A binder for this site on the 4'-phosphopantetheinyl transferase domain-containing protein of Streptomyces sp. CdTB01 faces a surface of mixed chemistry. Aromatic and aliphatic side chains lie among charged and polar groups. Covering the former is favorable, but burying the latter costs energy unless a new partner replaces the displaced water.

The target sequence is: MAARRALRGLLAARFPEAQDADVVYSQHGRPALAGRPDIGISVSHEGDAVAACAALGHAVGLDVQHPPPSVTDSLLRRCARGRAEALRRLPERLRAREFAWLWTVQEACVKAAGTGLAGRPWAIDVPLPALRGTWGPHHWVTLRGRTTVPLSVAYTPLPDRPRVPEST

The starting binder is a nanobody of 119 residues: QVKLQESGGGLVQPGGSLRLSCASSVPVVMFDRVGWYRQAPGKQRELVAGIRRFGRAFYADSVKGRFTISRDDAKNTVFLQMNSLTTEDTAVYYCNAGLKYQIPEYDYWGQGTQVTVSS

Predicted structure:
């Protein structure tokens, strides 16, 4: 899988002692590195777009999303809530693109939290234009200007960092 | 807890139509995919139809042209319109939904609704 290959390349470059660690899955399907719970990882793919991230000492989430072909009013009300009117005023193509940025932030945050739908991504407020911000203990940032497909990352320091000997 | 509740099953004559509904306790847009599976007595559960978050539907070959899946995000409901039914369509129909970042074993399932096609 291309996303796994991207993750392995990132690990080889930035965390070589972890490059061969098995990828395991938590209760909510969030990936983790066996033996290295101190390195947060996330992967995302959508169509031909693939991305991965890793961060020492942080839980992370990452999401990539091609703009949908159209964005209905009910979708805006469900997912963009207090920002729906601002999105509605944009031309349709720009609306879909800005919605995709907003959605990648919401998804990245819930992935970093590891809560699945209990995190209620539709309820996370994302100011427009989506650049950077916070949601609870999570920081989020869009890679606007860095990628052609909307891609966002969220992260938070891990609570009570697990004791993992680096020399093992 | 995420709940999926099916309705609309029943007894129908061959050539008839039924419309199944699946009500979700969370916005349907949250799922990367939602759809329908069915299981006839003594057979494996099989995909019938599904729809992606942003509108792409897909169907099993055995139902193409006869069944139509749709979603109503305002009502948090997924529908399966079943036309030109035959006795081969007799099964329990299950609503299914999955998240983009989860493996299939974490999918959500409804309890099922019986569809019986007989003369």

All structures and binding effects described here are computed, and none has been measured. Residues are numbered sequentially along each chain, without an antibody numbering scheme. Each mutant is compared with its parent, the best design so far.

The first mutant carries F54H in CDR2. The starting design has no reliable placement on the target, so the contacts of F54 are unknown. Following the swap, the binder is predicted to bind less tightly. It too cannot be placed, though a smaller, more polar ring may offer less hydrophobic contact.

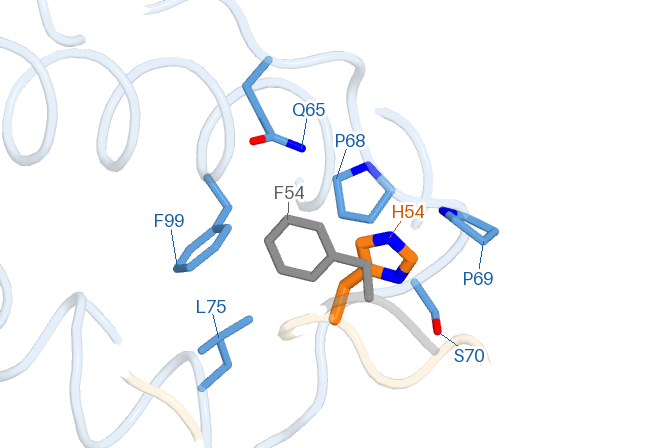
F54H is shown with target Q65, P68, L75 and F99, with the old side chain gray, the new one orange and target residues blue. Throughout, dashed lines are the polar contacts of just the one model drawn; the discussion ignores those that don't recur across predictions.

R53M replaces the neighboring CDR2 arginine, whose partners are likewise unknown. The modelled complex is less stable. Methionine keeps a long side chain but gives up the charge, and without a dependable structure the cause remains open.

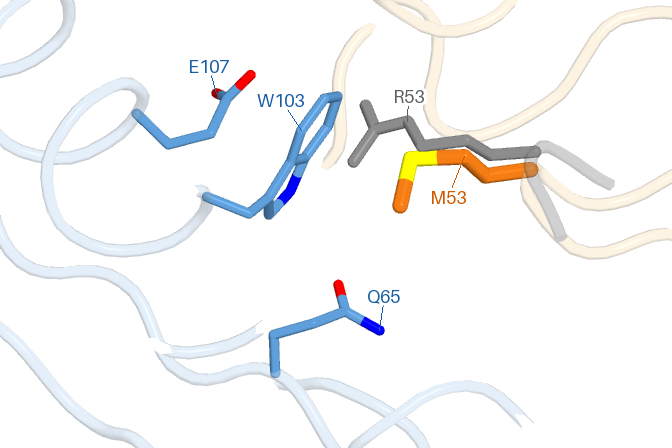
R53M is shown with target Q65, W103 and E107.

Y106W enlarges an aromatic residue of CDR3 that has no assignable contacts. With this swap, predicted binding holds roughly steady. The binder's placement stays uncertain, and tyrosine is retained.

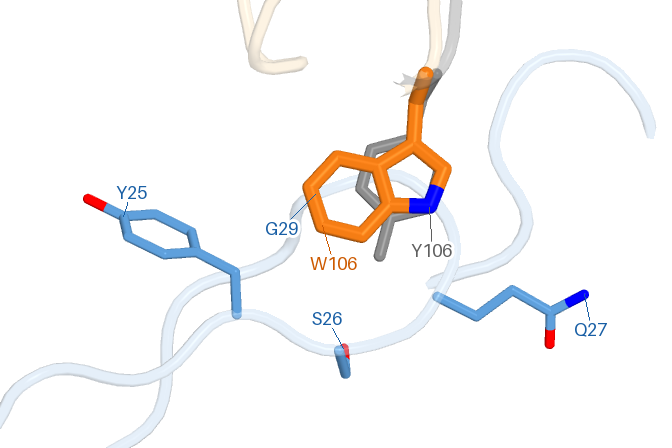
Y106W is shown with target Y25, S26, Q27 and G29.

Q102H exchanges a CDR3 amide, also without known partners, for an imidazole. The expected effect is that binding gets neither stronger nor weaker. No clear binding mode emerges, and the parent stands.

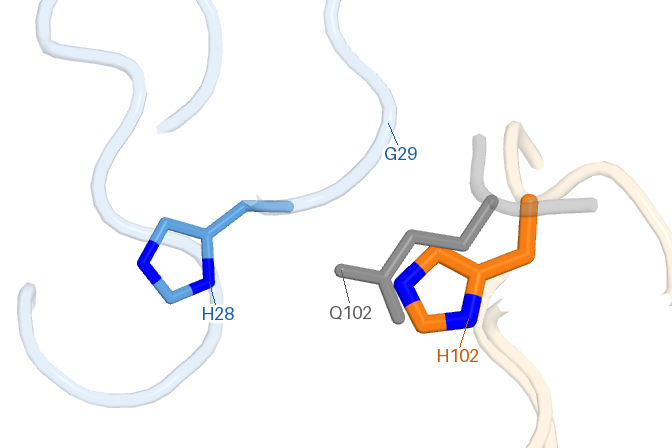
Q102H is shown with target H28 and G29.

K100I puts a branched hydrocarbon in place of a CDR3 lysine whose contacts are unresolved. Against the target, this mutant is predicted to perform worse than the parent. The lost positive charge may matter, although there is no trustworthy geometry to show it.

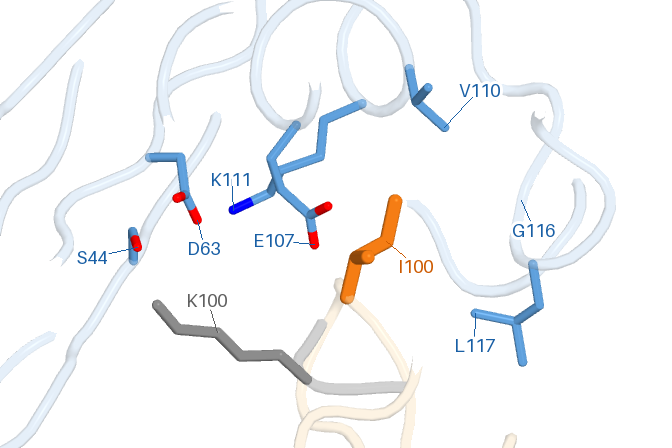
K100I is shown with target S44, D63, E107 and K111.

Y106E returns to the unplaced CDR3 tyrosine and introduces an acid. Should this swap be made, recognition is expected to continue largely unaltered. The complex remains ill defined, but tolerance of both tryptophan and glutamate suggests that position 106 contributes little here. The starting design is still the parent.

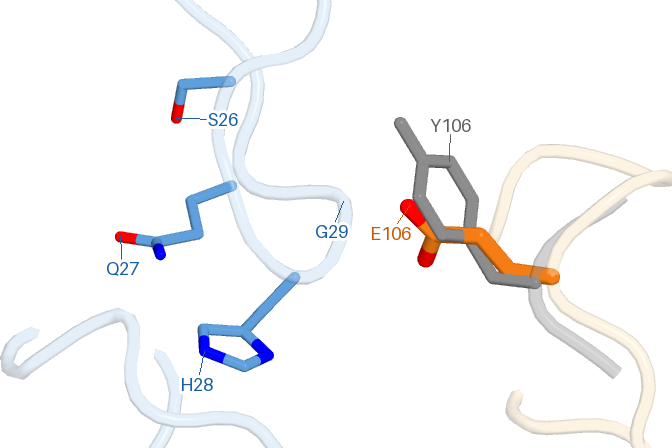
Y106E is shown with target S26, Q27, H28 and G29.

L99R replaces a CDR3 leucine, again of unknown contacts, with arginine. Following the swap, the binder is predicted to bind far more tightly, and it now takes a well-defined position. R99 forms a salt bridge with target E107 and lies against target L117. Arginine probably suits this spot because its charged tip and aliphatic stem can serve an acid and a hydrophobic neighbor together. This mutant becomes the parent.

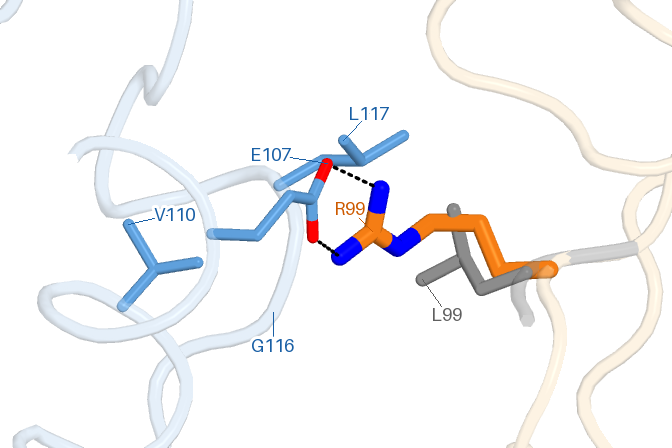
L99R is shown with target E107, V110, G116 and L117.

M30V shortens a CDR1 residue that nestles among target W103, L117, P121 and W122. The computed complex is about equally stable. Valine reaches only L117 and W122, while binder R53 gains a salt bridge to target E107 and binder Y101 a hydrogen bond to target D63. These gains may offset the lost packing. The parent keeps methionine.

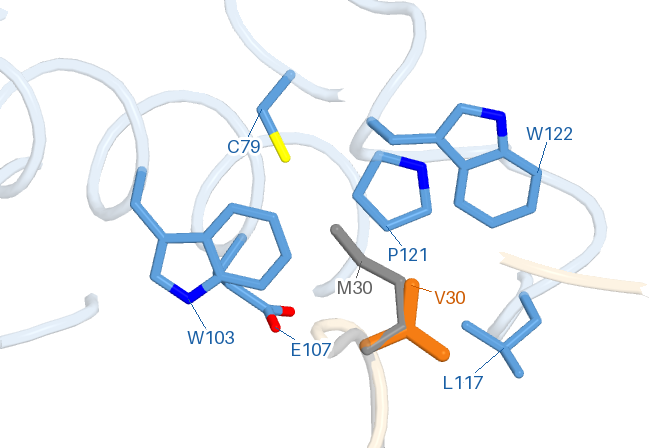
M30V is shown with target W103, L117, P121 and W122.

P27R alters a CDR1 proline that rests on target W122. With this swap, predicted binding weakens sharply. Arginine still touches W122, but also presses against target R78, bringing two positive charges together. Nearby packing rearranges, with binder V26 losing target W122 and binder M30 losing target W103. Repulsion and the loss of proline's rigidity are both plausible causes.

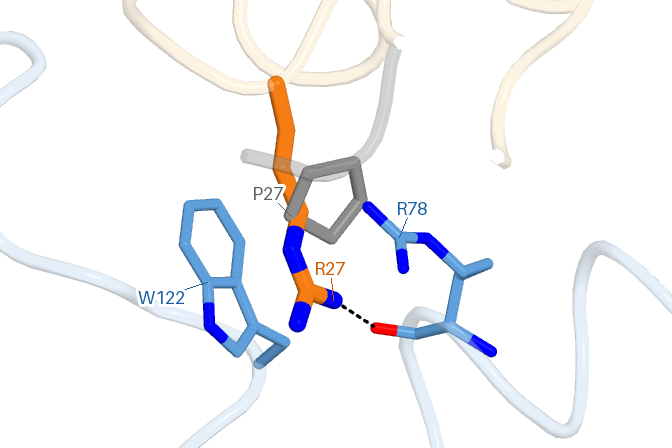
P27R is shown with target R78 and W122.

K100Q changes the CDR3 lysine, which in this parent contacts target H45 and hydrogen bonds to its backbone. The predicted effect is that binding gets weaker. Glutamine bonds to target D63 instead, and binder Y101 loses its hydrogen bond and packing with target S44. Since isoleucine also fares worse here, lysine's charge or reach may help to position the loop.

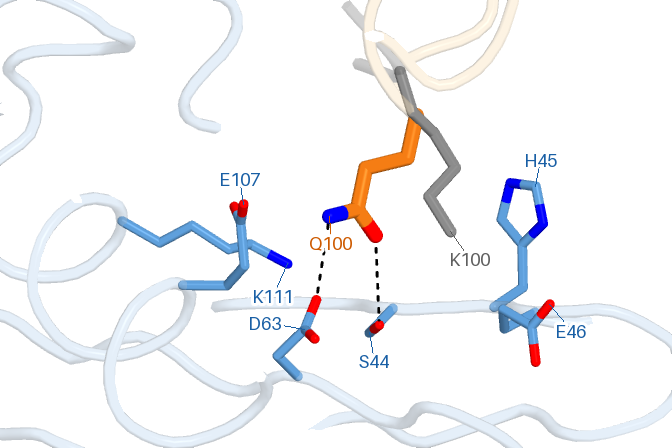
K100Q is shown with target S44, H45 and D63.

F54T removes the CDR2 ring that now lies against target Q65 and P68. This mutant is computed to perform far worse than the parent. Threonine makes no lasting contact, and binder V29 loses its hold on target W103. Together with F54H, this suggests that the position needs a large nonpolar side chain.

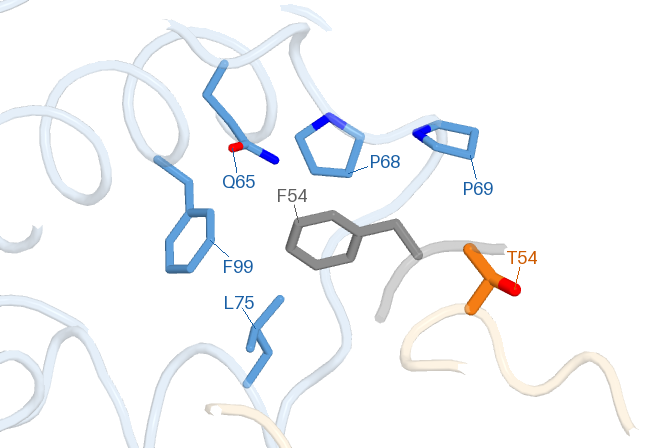
F54T is shown with target Q65, P68, L75 and F99.

F31Y adds a hydroxyl to a CDR1 ring touching target L117. Should it be made, recognition is predicted to remain much the same. Tyrosine keeps that contact, so the hydroxyl appears to add little, and the swap is not carried forward.

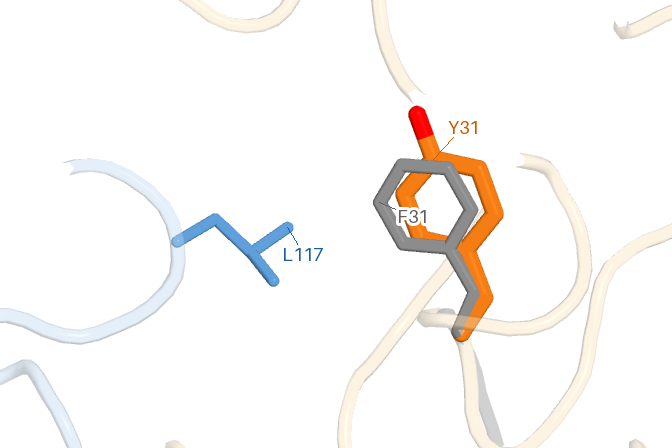
F31Y is shown with target L117.

R99E reverses the charge of the CDR3 residue that pairs with target E107 and touches target L117. Following the swap, the binder is expected to bind far less tightly. Glutamate contacts target G116 and L117 but cannot form the old salt bridge. New bridges from binder R53 to target E107 and from binder K100 to target D63 do not compensate, which suggests that the sign of the charge matters at position 99 itself.

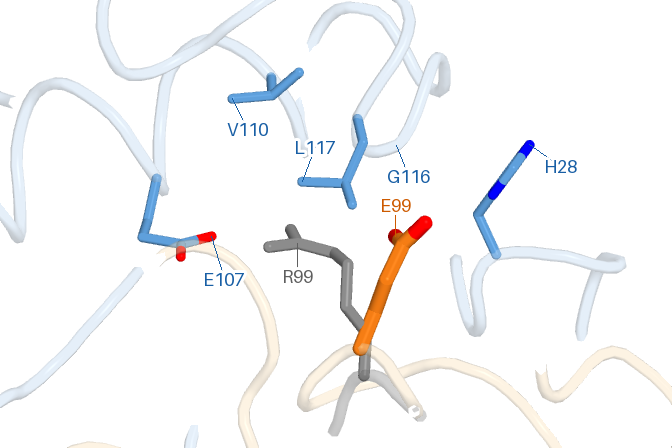
R99E is shown with target E107, G116 and L117.

P104L replaces a CDR3 proline that has no persistent contact with the target. The modelled complex is more stable. Leucine settles against target Y25, and contacts appear between binder Q102 and target P31, binder P27 and target R78, and framework D73 and target S74. Binder V2 and F31 leave target L117, and binder K100 loses its bond to target H45. The added hydrophobic contact, perhaps helped by a freer backbone, seems to outweigh those losses. The parent now carries L99R and P104L.

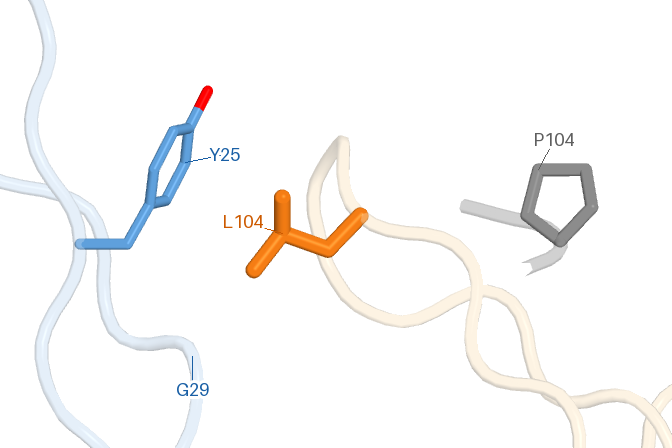
P104L is shown with target Y25 and G29, with the old binder laid onto the new pose.

R99F puts an aromatic ring in place of the arginine, which still engages target E107 and L117. With this swap, predicted binding weakens greatly. Phenylalanine keeps only the L117 contact. Binder Q102 also loses its hydrogen bonds to target S42 and the V43 backbone, and binder I103 leaves V43. As with the original leucine, hydrophobicity alone seems insufficient to anchor CDR3 from here.

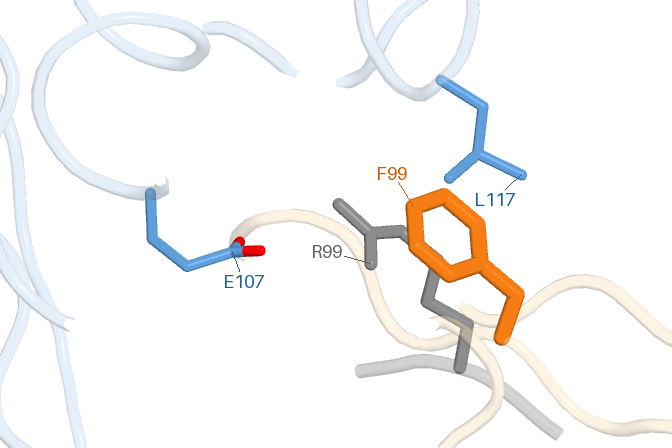
R99F is shown with target E107 and L117.

V26Y enlarges a CDR1 residue that touches target W122. The expected effect is that binding gets neither appreciably stronger nor weaker. Tyrosine reaches target L117 as well as W122, while binder R99 loses its salt bridge to target E107. The two changes may cancel, and valine stays.

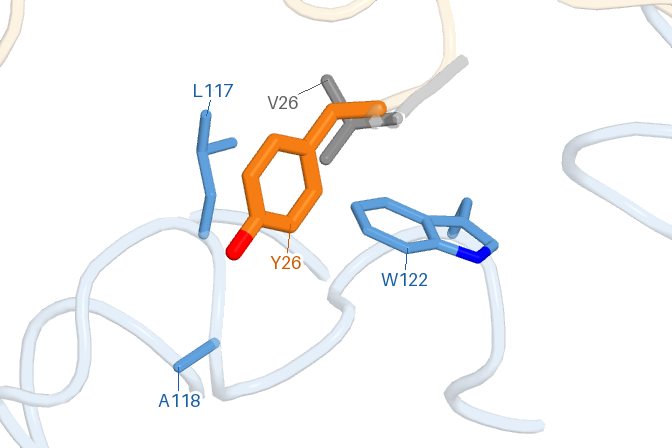
V26Y is shown with target L117, A118 and W122.

I103L moves the branch point of a CDR3 side chain lying against target Y25 and V43. This mutant is predicted to perform better than the parent. Leucine keeps both contacts and also reaches A3 and R4 on a target helix, while binder L104 gains target G29. Its shape probably fits this patch more closely. The gain comes even though binder Y101 leaves G29 and binder R99 loses its salt bridge, so that bridge alone cannot explain the value of arginine. The swap is kept.

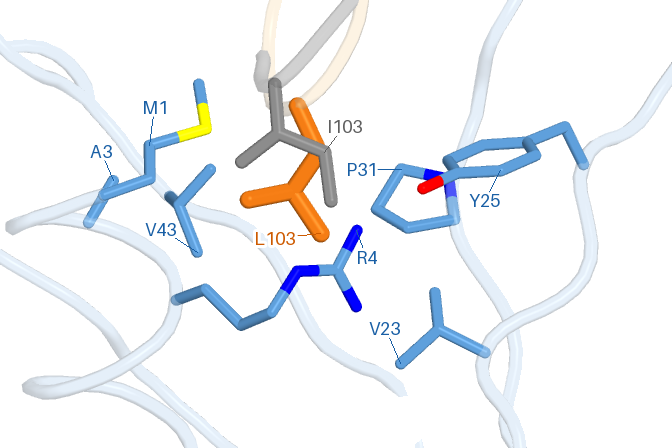
I103L is shown with target A3, R4, Y25 and V43.

The best design overall combines L99R, I103L and P104L. It has a confidently modelled interface and is predicted to bind far better than the starting nanobody.

Its sequence is: QVKLQESGGGLVQPGGSLRLSCASSVPVVMFDRVGWYRQAPGKQRELVAGIRRFGRAFYADSVKGRFTISRDDAKNTVFLQMNSLTTEDTAVYYCNAGRKYQLLEYDYWGQGTQVTVSS

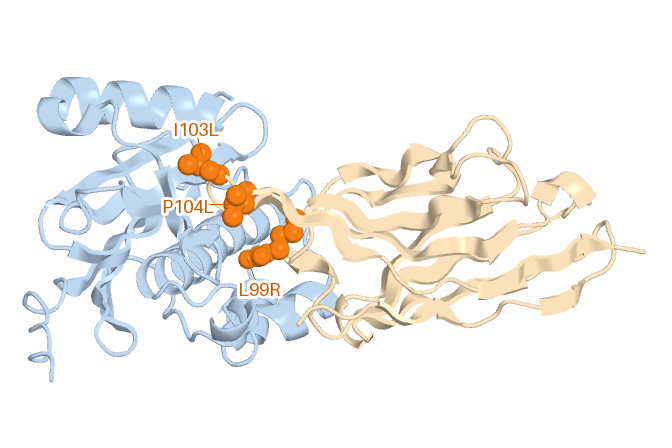
The final complex is shown with the target pale blue, the binder pale orange and the side chains of L99R, I103L and P104L as orange spheres.

The predictions favor a CDR3 that combines positive charge with well-fitted aliphatic groups. Arginine at binder position 99, against target L117 and near E107, is much preferred to leucine, phenylalanine or glutamate, although its salt bridge is absent from the final model. Lysine at 100 is preferred to isoleucine or glutamine, though it too ends without a steady partner. Leucines at 103 and 104 cover the patch around target Y25, while binder Q102 hydrogen bonds to target S42 and the V43 backbone.

Elsewhere the favored interface is largely nonpolar. Binder V26, P27, V29 and M30 spread over target L75, W103, L117, P121 and W122, and binder position 54 calls for a large hydrophobic ring against target Q65, P68, L75 and F99. Framework D73, A74 and N76 supply hydrogen bonds to target R78. Binder positions 26, 30, 31 and 106 tolerate the swaps tried without clear benefit. The predictions argue against a smaller, polar residue at 54, removal of the positive charge at 99 or 100, and an arginine at 27 beside target R78.